Shaping a nanobody against an IS110 family transposase

A phenylalanine on a short strand, lying near the end of a helix, is the landmark of this binding site. The target is an IS110 family transposase from Lachnospiraceae, possibly just one domain of it, and the binder is a nanobody. All structures and binding effects here are computed, not measured, and may be mistaken.

Target sequence: MIIVGIDVAKDKHDCFITNTDGEVLFKSFSFTNKLDGFDELYQKIESVMEDSSKVKVGLEATGHYSYNLLGYLLDKGLPTYVINPLHTNLYRKSL

Starting nanobody: DVQLVESGGGLVQPGGSLRLSCAASESAFRGHKLAWYRQGPGEQRELVAVIAVGGSTVYADSVKGRFTISRDNAKNMVYLLMSNLRPEDTAVYYCNRVLGTPWGQGTQVTVSS

Structure prediction before any mutation:
């Protein structure tokens, strides 16, 4: 199972990609809040996924700034969960 | 039976080069994306590079431009050419499928300043 964690911001987002066995696939990196940045993110995800059912994307809710990214991820068929920052901390503990 | 055997590690000075090799069983190799990982002392195992069956590659940002992953489908071999090595590249290096077990013993790379 591939886990993608994204901190949403106005102009760029911070991301990490791991698997559920504790390997780090991509250390924290940034991508712009534009199509070119979204394509860069997807290239990294695609390089390590077997199929979209083996990927979970956690997207921290920060209002309007997440809308384009969320739409992009859903259009790619990636299971995406929008997470409140408080709940994100609790979610990370449960992993 | 899935088997992966890493070799080619050693002690090298900063700025040096090494070529790692991975001999894979047919079941580990055929039809799979293959990857190199590394694990430094006290660290989590991390992806270094991945290569698809068709030959497309993706690298960790920390090694981009310095490392090259390749595969030889006729020999069931995966390689990692490491150039301009730095002390932070010191780790045990493993090859594997992207989501797969078991792991080989790995090969130690030590970059000594």

Numbering runs sequentially along each chain, not by an antibody scheme. The phenylalanine is target Phe26. In the starting model, the nanobody's framework lies along that strand, while its binding loops, CDR1 to CDR3, meet the helix and the loop after it. Each candidate is made from the best design so far and compared with it.

Are Lys33Phe and Leu99Ile together better, worse or equivalent for binding? Prediction: far worse, so neither is kept. Binder Lys33, in CDR1, hydrogen-bonds to the backbone of target Glu46, Ser47 and Met49, while Leu99, in CDR3, rests against target Ile2 and Glu50. The candidate has no reliable pose. Lysine's charged tip suits the free carbonyls at a helix end, and phenylalanine cannot donate those bonds, though either mutation could be responsible.

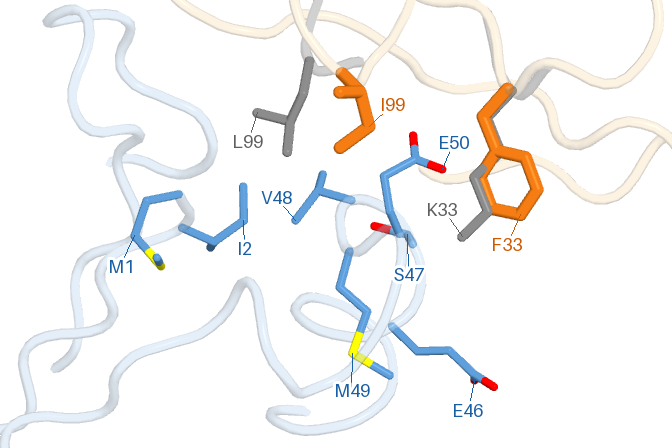
Leu99Ile and Lys33Phe, overlaid on the earlier pose near target Ile2 and Glu46 to Glu50, with old side chains gray, new ones orange and target residues blue. In every panel, a dashed line is a polar contact in that particular model; the text goes by what most predictions agree on, which may be fewer bonds.

After Lys33Val and Tyr59Glu, does binding go down? Prediction: yes, sharply, and both are dropped. Valine is short and cannot replace the lysine's hydrogen bonds. Binder Tyr59, in CDR2, only grazes target Phe26, and glutamate adds a charge there. No dependable pose emerges, and the lost lysine is the likelier cause.

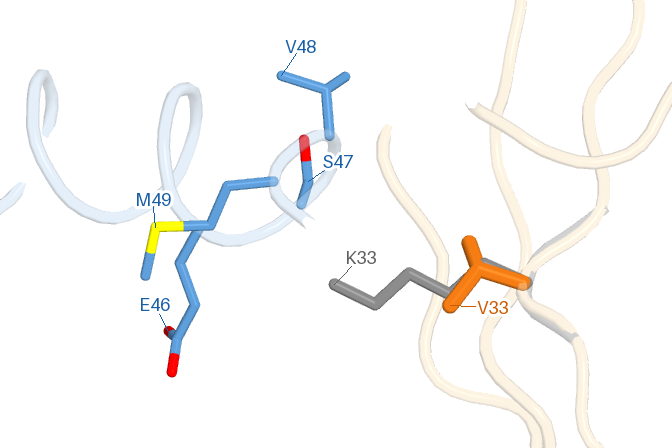
Lys33Val, overlaid on the earlier pose beside target Glu46 to Met49.

What do Val50Gln and Val58Leu do to binding? Prediction: it becomes much weaker, and the starting design stays. Both CDR2 valines lean on target Ser47, and Val58 also meets Phe26. With longer side chains the model cannot place the binder confidently, which may mean that space against the helix is tight.

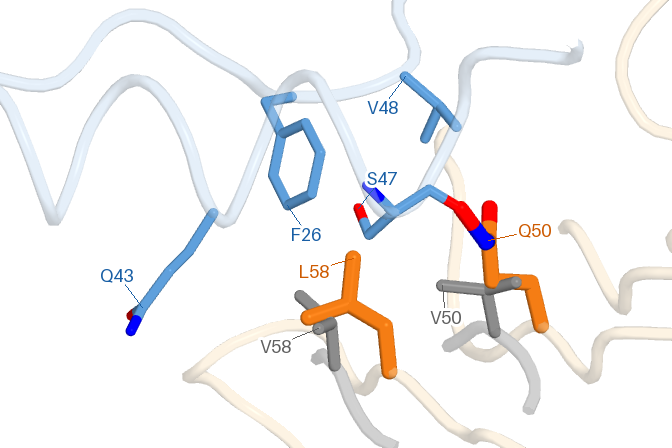
Val58Leu and Val50Gln near target Phe26, Gln43, Ser47 and Val48.

Do Val50Phe and Tyr59Leu make a better, worse or equivalent binder? Prediction: a far worse one, which is set aside. Again no pose is trustworthy. Binder position 59 has little contact to lose, so a bulky ring replacing the valine against target Ser47 is the more plausible problem.

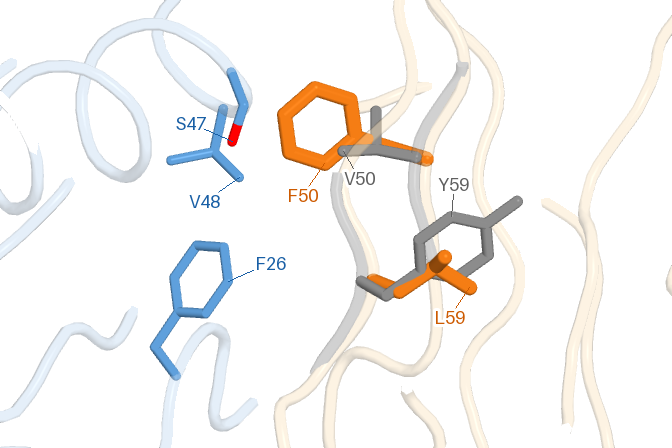
Val50Phe and Tyr59Leu, overlaid on the earlier pose near target Phe26, Ser47 and Val48.

Does binding fall with Tyr59Trp and Leu99Asp? Prediction: no, it stays about level, and neither is adopted. Tryptophan skims target Phe26 just as tyrosine does. Asp99 gives up target Ile2 and sits against Glu50, a like charge. Elsewhere, binder Lys33 gains a salt bridge to target Glu46, Tyr37 leaves target Glu23, and Lys64 is no longer close to the like-charged target Lys44. These shifts may cancel.

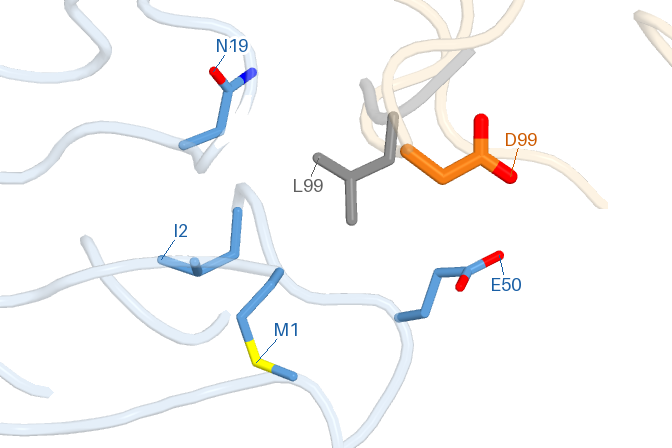
Leu99Asp near target Met1, Ile2, Asn19 and Glu50.

What follows from Val58Thr and Tyr59Met? Prediction: binding becomes stronger, and this is now the best design so far. Thr58 keeps valine's contacts with target Phe26 and Ser47, Met59 makes no lasting contact, and binder Lys33 now also rests on Ser47. Threonine has valine's shape plus a hydroxyl, which may suit this partly polar surface, but the two mutations are not tested separately.

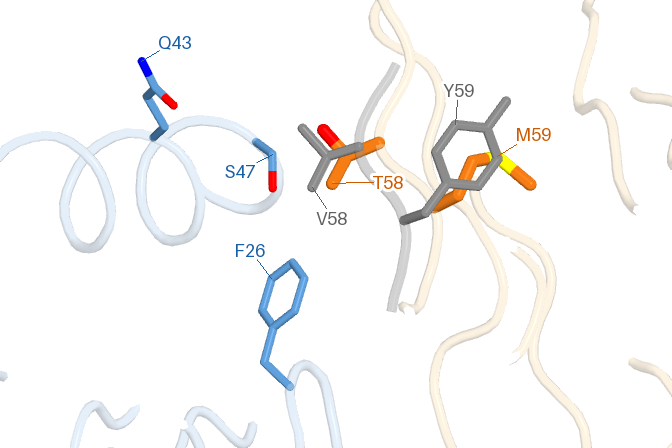
Val58Thr and Tyr59Met near target Phe26, Gln43 and Ser47.

How do Thr57Ala and Leu99Thr compare: better, worse or equivalent? Prediction: better, and both are carried forward. Binder position 57, in CDR2, stays clear of the target with either residue. Leu99, which in the preceding model touches target Met1, Ile2 and Lys54, gives way to a threonine lying against Glu50. A small polar group may suit that acidic neighbor, although Ala57 could contribute through the loop's shape.

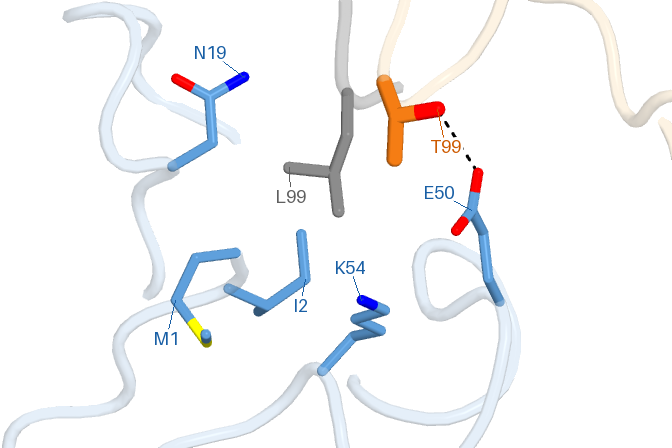
Leu99Thr near target Met1, Ile2, Asn19, Glu50 and Lys54.

With Lys33Phe and Thr99Ser, does binding decline? Prediction: yes, steeply, so neither is retained. The candidate has no credible pose. Serine only trims a methyl group from the side chain beside target Glu50, whereas phenylalanine removes the lysine's bonds to the target backbone, a much larger chemical change.

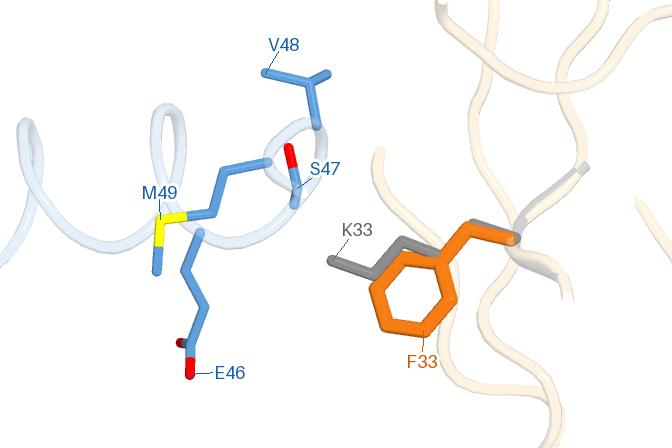
Lys33Phe, overlaid on the earlier pose beside target Glu46 to Met49.

What effect do Leu34Ala and Ser56Tyr have? Prediction: binding strengthens, making this the best design so far. Binder position 34, in CDR1, has no steady contact before or after. In CDR2, Ser56 makes none either, but tyrosine reaches target Gln43 on the helix. A broad ring against glutamine is a reasonable source of the gain, though an indirect effect of Ala34 remains possible.

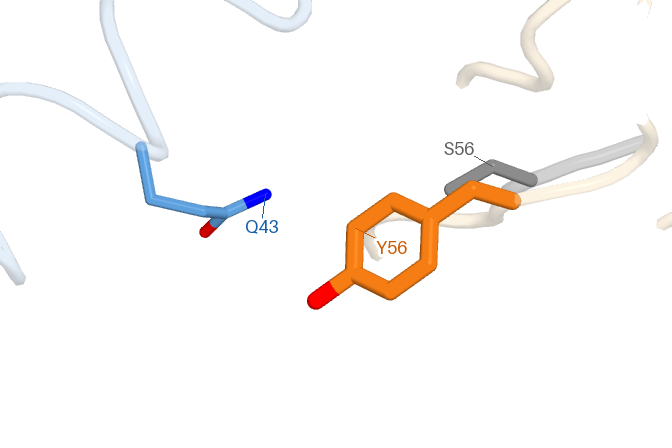
Ser56Tyr beside target Gln43.

Are Gly54Asp and Thr99Ser an improvement, a setback or equivalent? Prediction: about equivalent, and they are not taken up. Binder position 54, in CDR2, remains off the target. Ser99 still touches target Glu50 and adds a hydrogen bond to it, without an overall benefit. That serine is tolerated here points to Phe33 as the trouble in their earlier pairing.

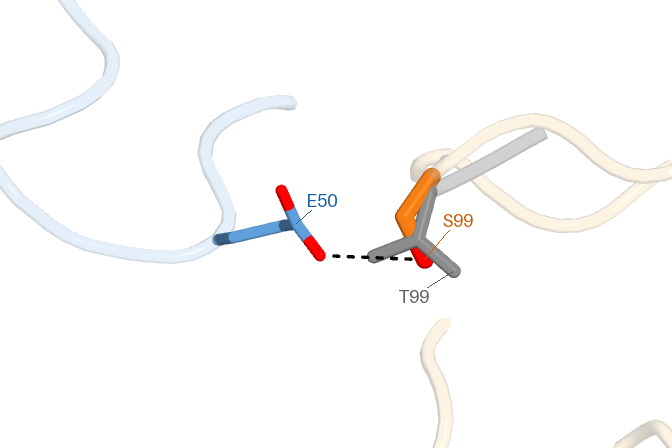
Thr99Ser beside target Glu50.

Do Arg30Ser and Thr99Ser lower binding? Prediction: no, it holds roughly steady, and the best design so far is unchanged. Binder position 30, in CDR1, does not engage the target either way. Ser99 again hydrogen-bonds to target Glu50. An exposed hydrogen bond competes with water, which may be why it adds so little.

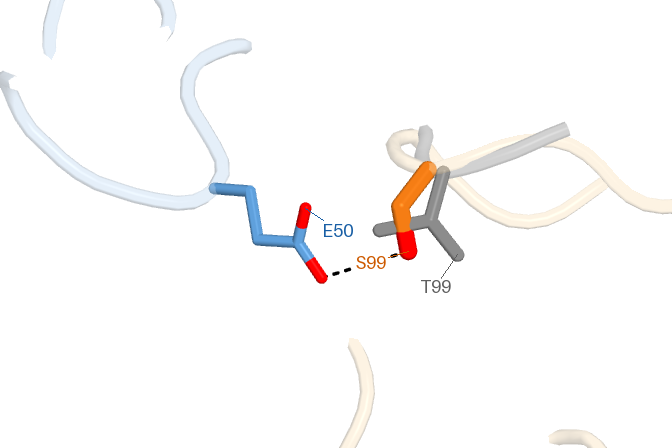
Thr99Ser and its target neighbor Glu50.

What happens to binding with Val50Ile and Thr99Arg? Prediction: it becomes much weaker, and both are discarded. Ile50 touches target Val48 as well as Ser47, and Arg99 forms a salt bridge with target Glu50. Binder Asp61 also pairs with target Lys44, and Lys33 gains a bond to the Ser47 backbone. These contacts look favorable and do not explain the result. Crowding at binder position 50 is one possibility.

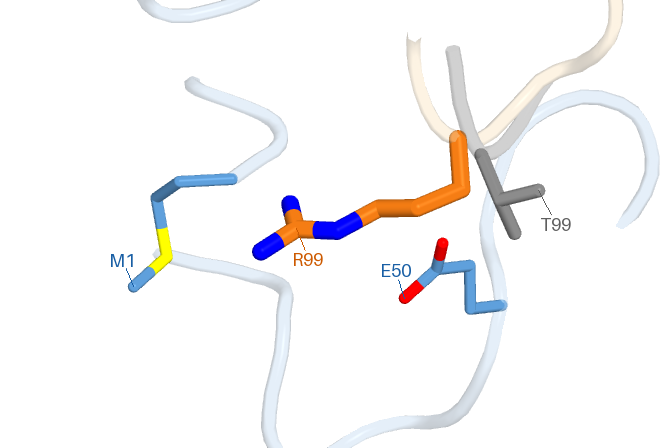
Thr99Arg near target Met1 and Glu50.

Is the binder better, worse or equivalent with Val50Leu and Val98Thr? Prediction: far worse, so both valines stay. No convincing pose is found. Leucine adds length against target Ser47, while threonine puts a hydroxyl where Val98, in CDR3, makes a nonpolar contact with target Val48. Either change could disturb the fit along the helix.

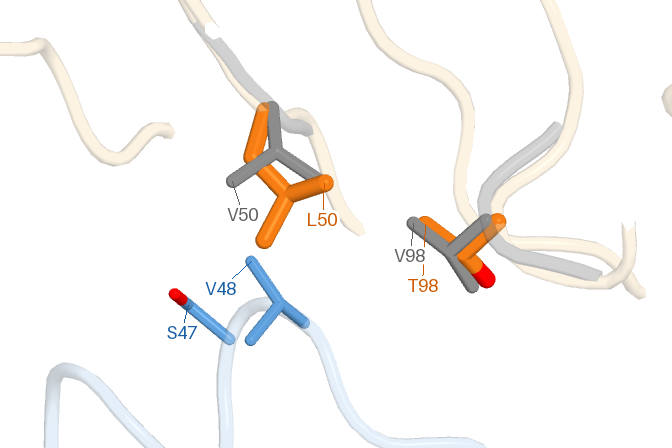
Val50Leu and Val98Thr, overlaid on the earlier pose beside target Ser47 and Val48.

After Lys33Val and Val50Gln, is binding reduced? Prediction: yes, greatly, and neither is kept. In the best design so far, Lys33 bonds to the backbone of target Glu46 and Met49 and forms a salt bridge with Glu46. Valine can do none of this, and glutamine lengthens the side chain facing target Ser47. The model settles on no reliable arrangement.

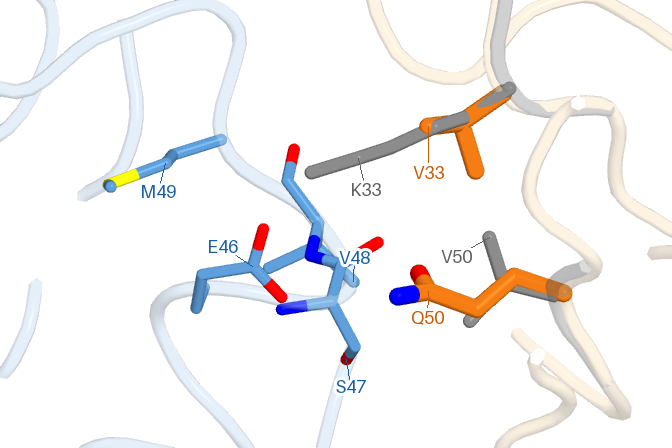
Lys33Val and Val50Gln, overlaid on the earlier pose near target Glu46 to Met49.

What consequence do Lys33Phe and Thr99Ile have? Prediction: binding becomes far weaker, and the pair is dropped. Isoleucine removes the hydroxyl beside target Glu50, phenylalanine removes the charge at the helix end, and the pose is again uncertain. Since nonpolar leucine at binder position 99 allows a defined pose, losing Lys33 seems the larger problem.

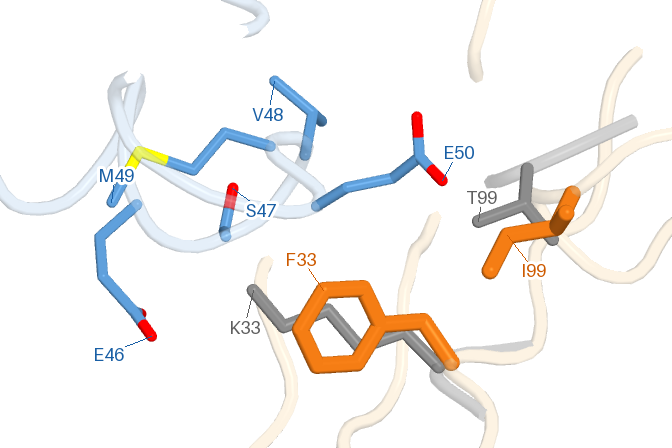
Lys33Phe and Thr99Ile, overlaid on the earlier pose near target Glu46 to Glu50.

Do Thr58Tyr and Thr99Leu leave binding better, worse or equivalent? Prediction: far worse, and both threonines remain. Tyr58 still meets target Phe26 and Ser47 but lacks the hydrogen bond that Thr58 by now makes to Gln43. Leu99 trades target Glu50 for Met1 and Ile2. Binder Val98 gains contacts with target Asn19 and Leu25, and Lys33 with the Ser47 backbone, but the framework loosens: Tyr37 leaves target Glu23, Gln44 leaves Val24, and Arg45 loses its backbone bond to Val24. The larger side chains may lever the binder off the strand.

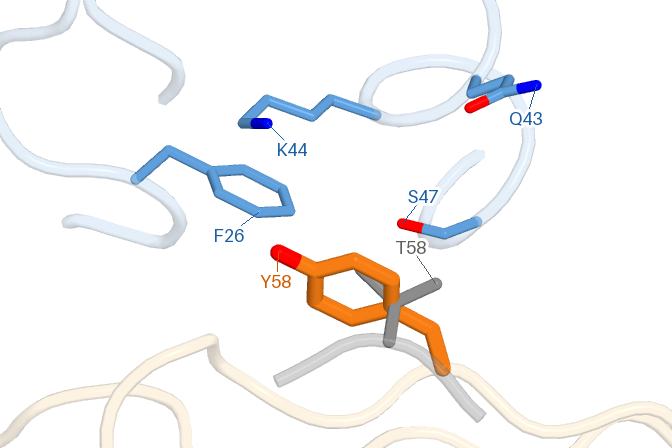
Thr58Tyr near target Phe26, Gln43, Lys44 and Ser47.

Does binding drop with Ala34Val and Ala57Thr? Prediction: yes, it goes down, so both alanines stay. Neither binder position has a steady target contact before or after, so contacts offer no explanation. Small side chains here may help the neighboring Lys33 and Thr58 sit well.

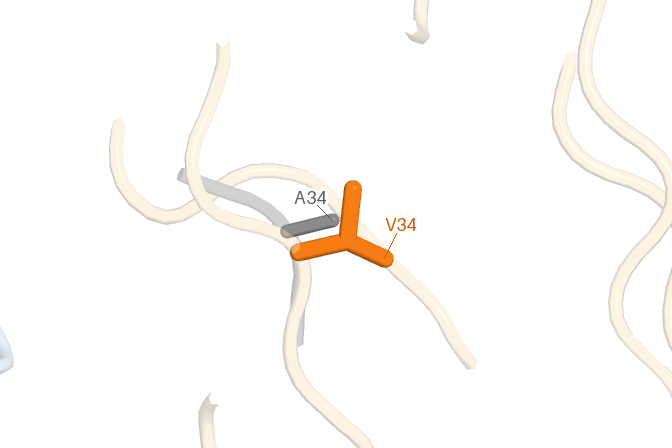
Ala34Val, with no target residue near enough to be drawn.

The best design overall is the candidate that adds Leu34Ala and Ser56Tyr to Thr57Ala, Val58Thr, Tyr59Met and Leu99Thr. It is predicted to bind far better than the starting nanobody, with a confidently modelled interface.

Final nanobody: DVQLVESGGGLVQPGGSLRLSCAASESAFRGHKAAWYRQGPGEQRELVAVIAVGGYATMADSVKGRFTISRDNAKNMVYLLMSNLRPEDTAVYYCNRVTGTPWGQGTQVTVSS

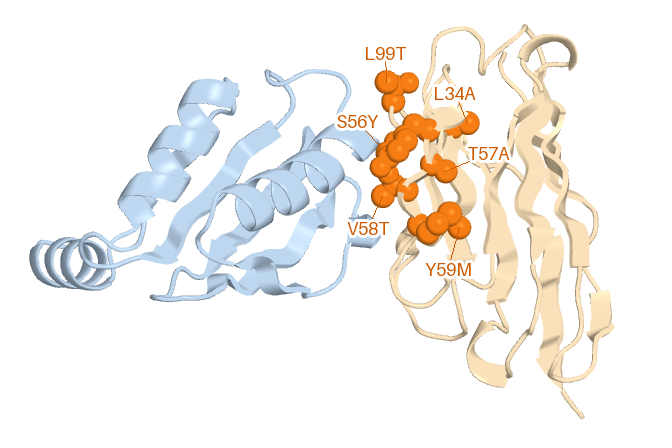
The whole final complex, with the target pale blue, the binder pale orange and side chains that differ from the start as orange spheres.

What does this target want from a binder? Along its strand, the models rely on a framework that no candidate mutates. Binder Arg45 and Leu47 pair backbone to backbone with target Val24, Gln44 bonds to the backbone of target Gly22, and Leu47 covers target Leu25 and Phe26. Binder Tyr37, Arg45 and Trp103 surround target Glu23, and binder Glu46 forms a salt bridge with target Lys27.

Along the helix, the predictions favor lysine at binder position 33 to meet the backbone and target Glu46, and compact valines at 50 and 98 against target Ser47 and Val48. They favor threonine at 58 and tyrosine at 56 near target Gln43, a small hydroxyl side chain at 99 beside target Glu50, and alanines at 34 and 57. Because mutations come in pairs, these preferences are inferences.

The predictions argue against a nonpolar replacement for binder Lys33, anything larger than valine at 50, and bulk at 58. An extra salt bridge or hydrogen bond does not by itself promise stronger predicted binding, and new contacts are a poor trade if the framework loses its hold on the strand.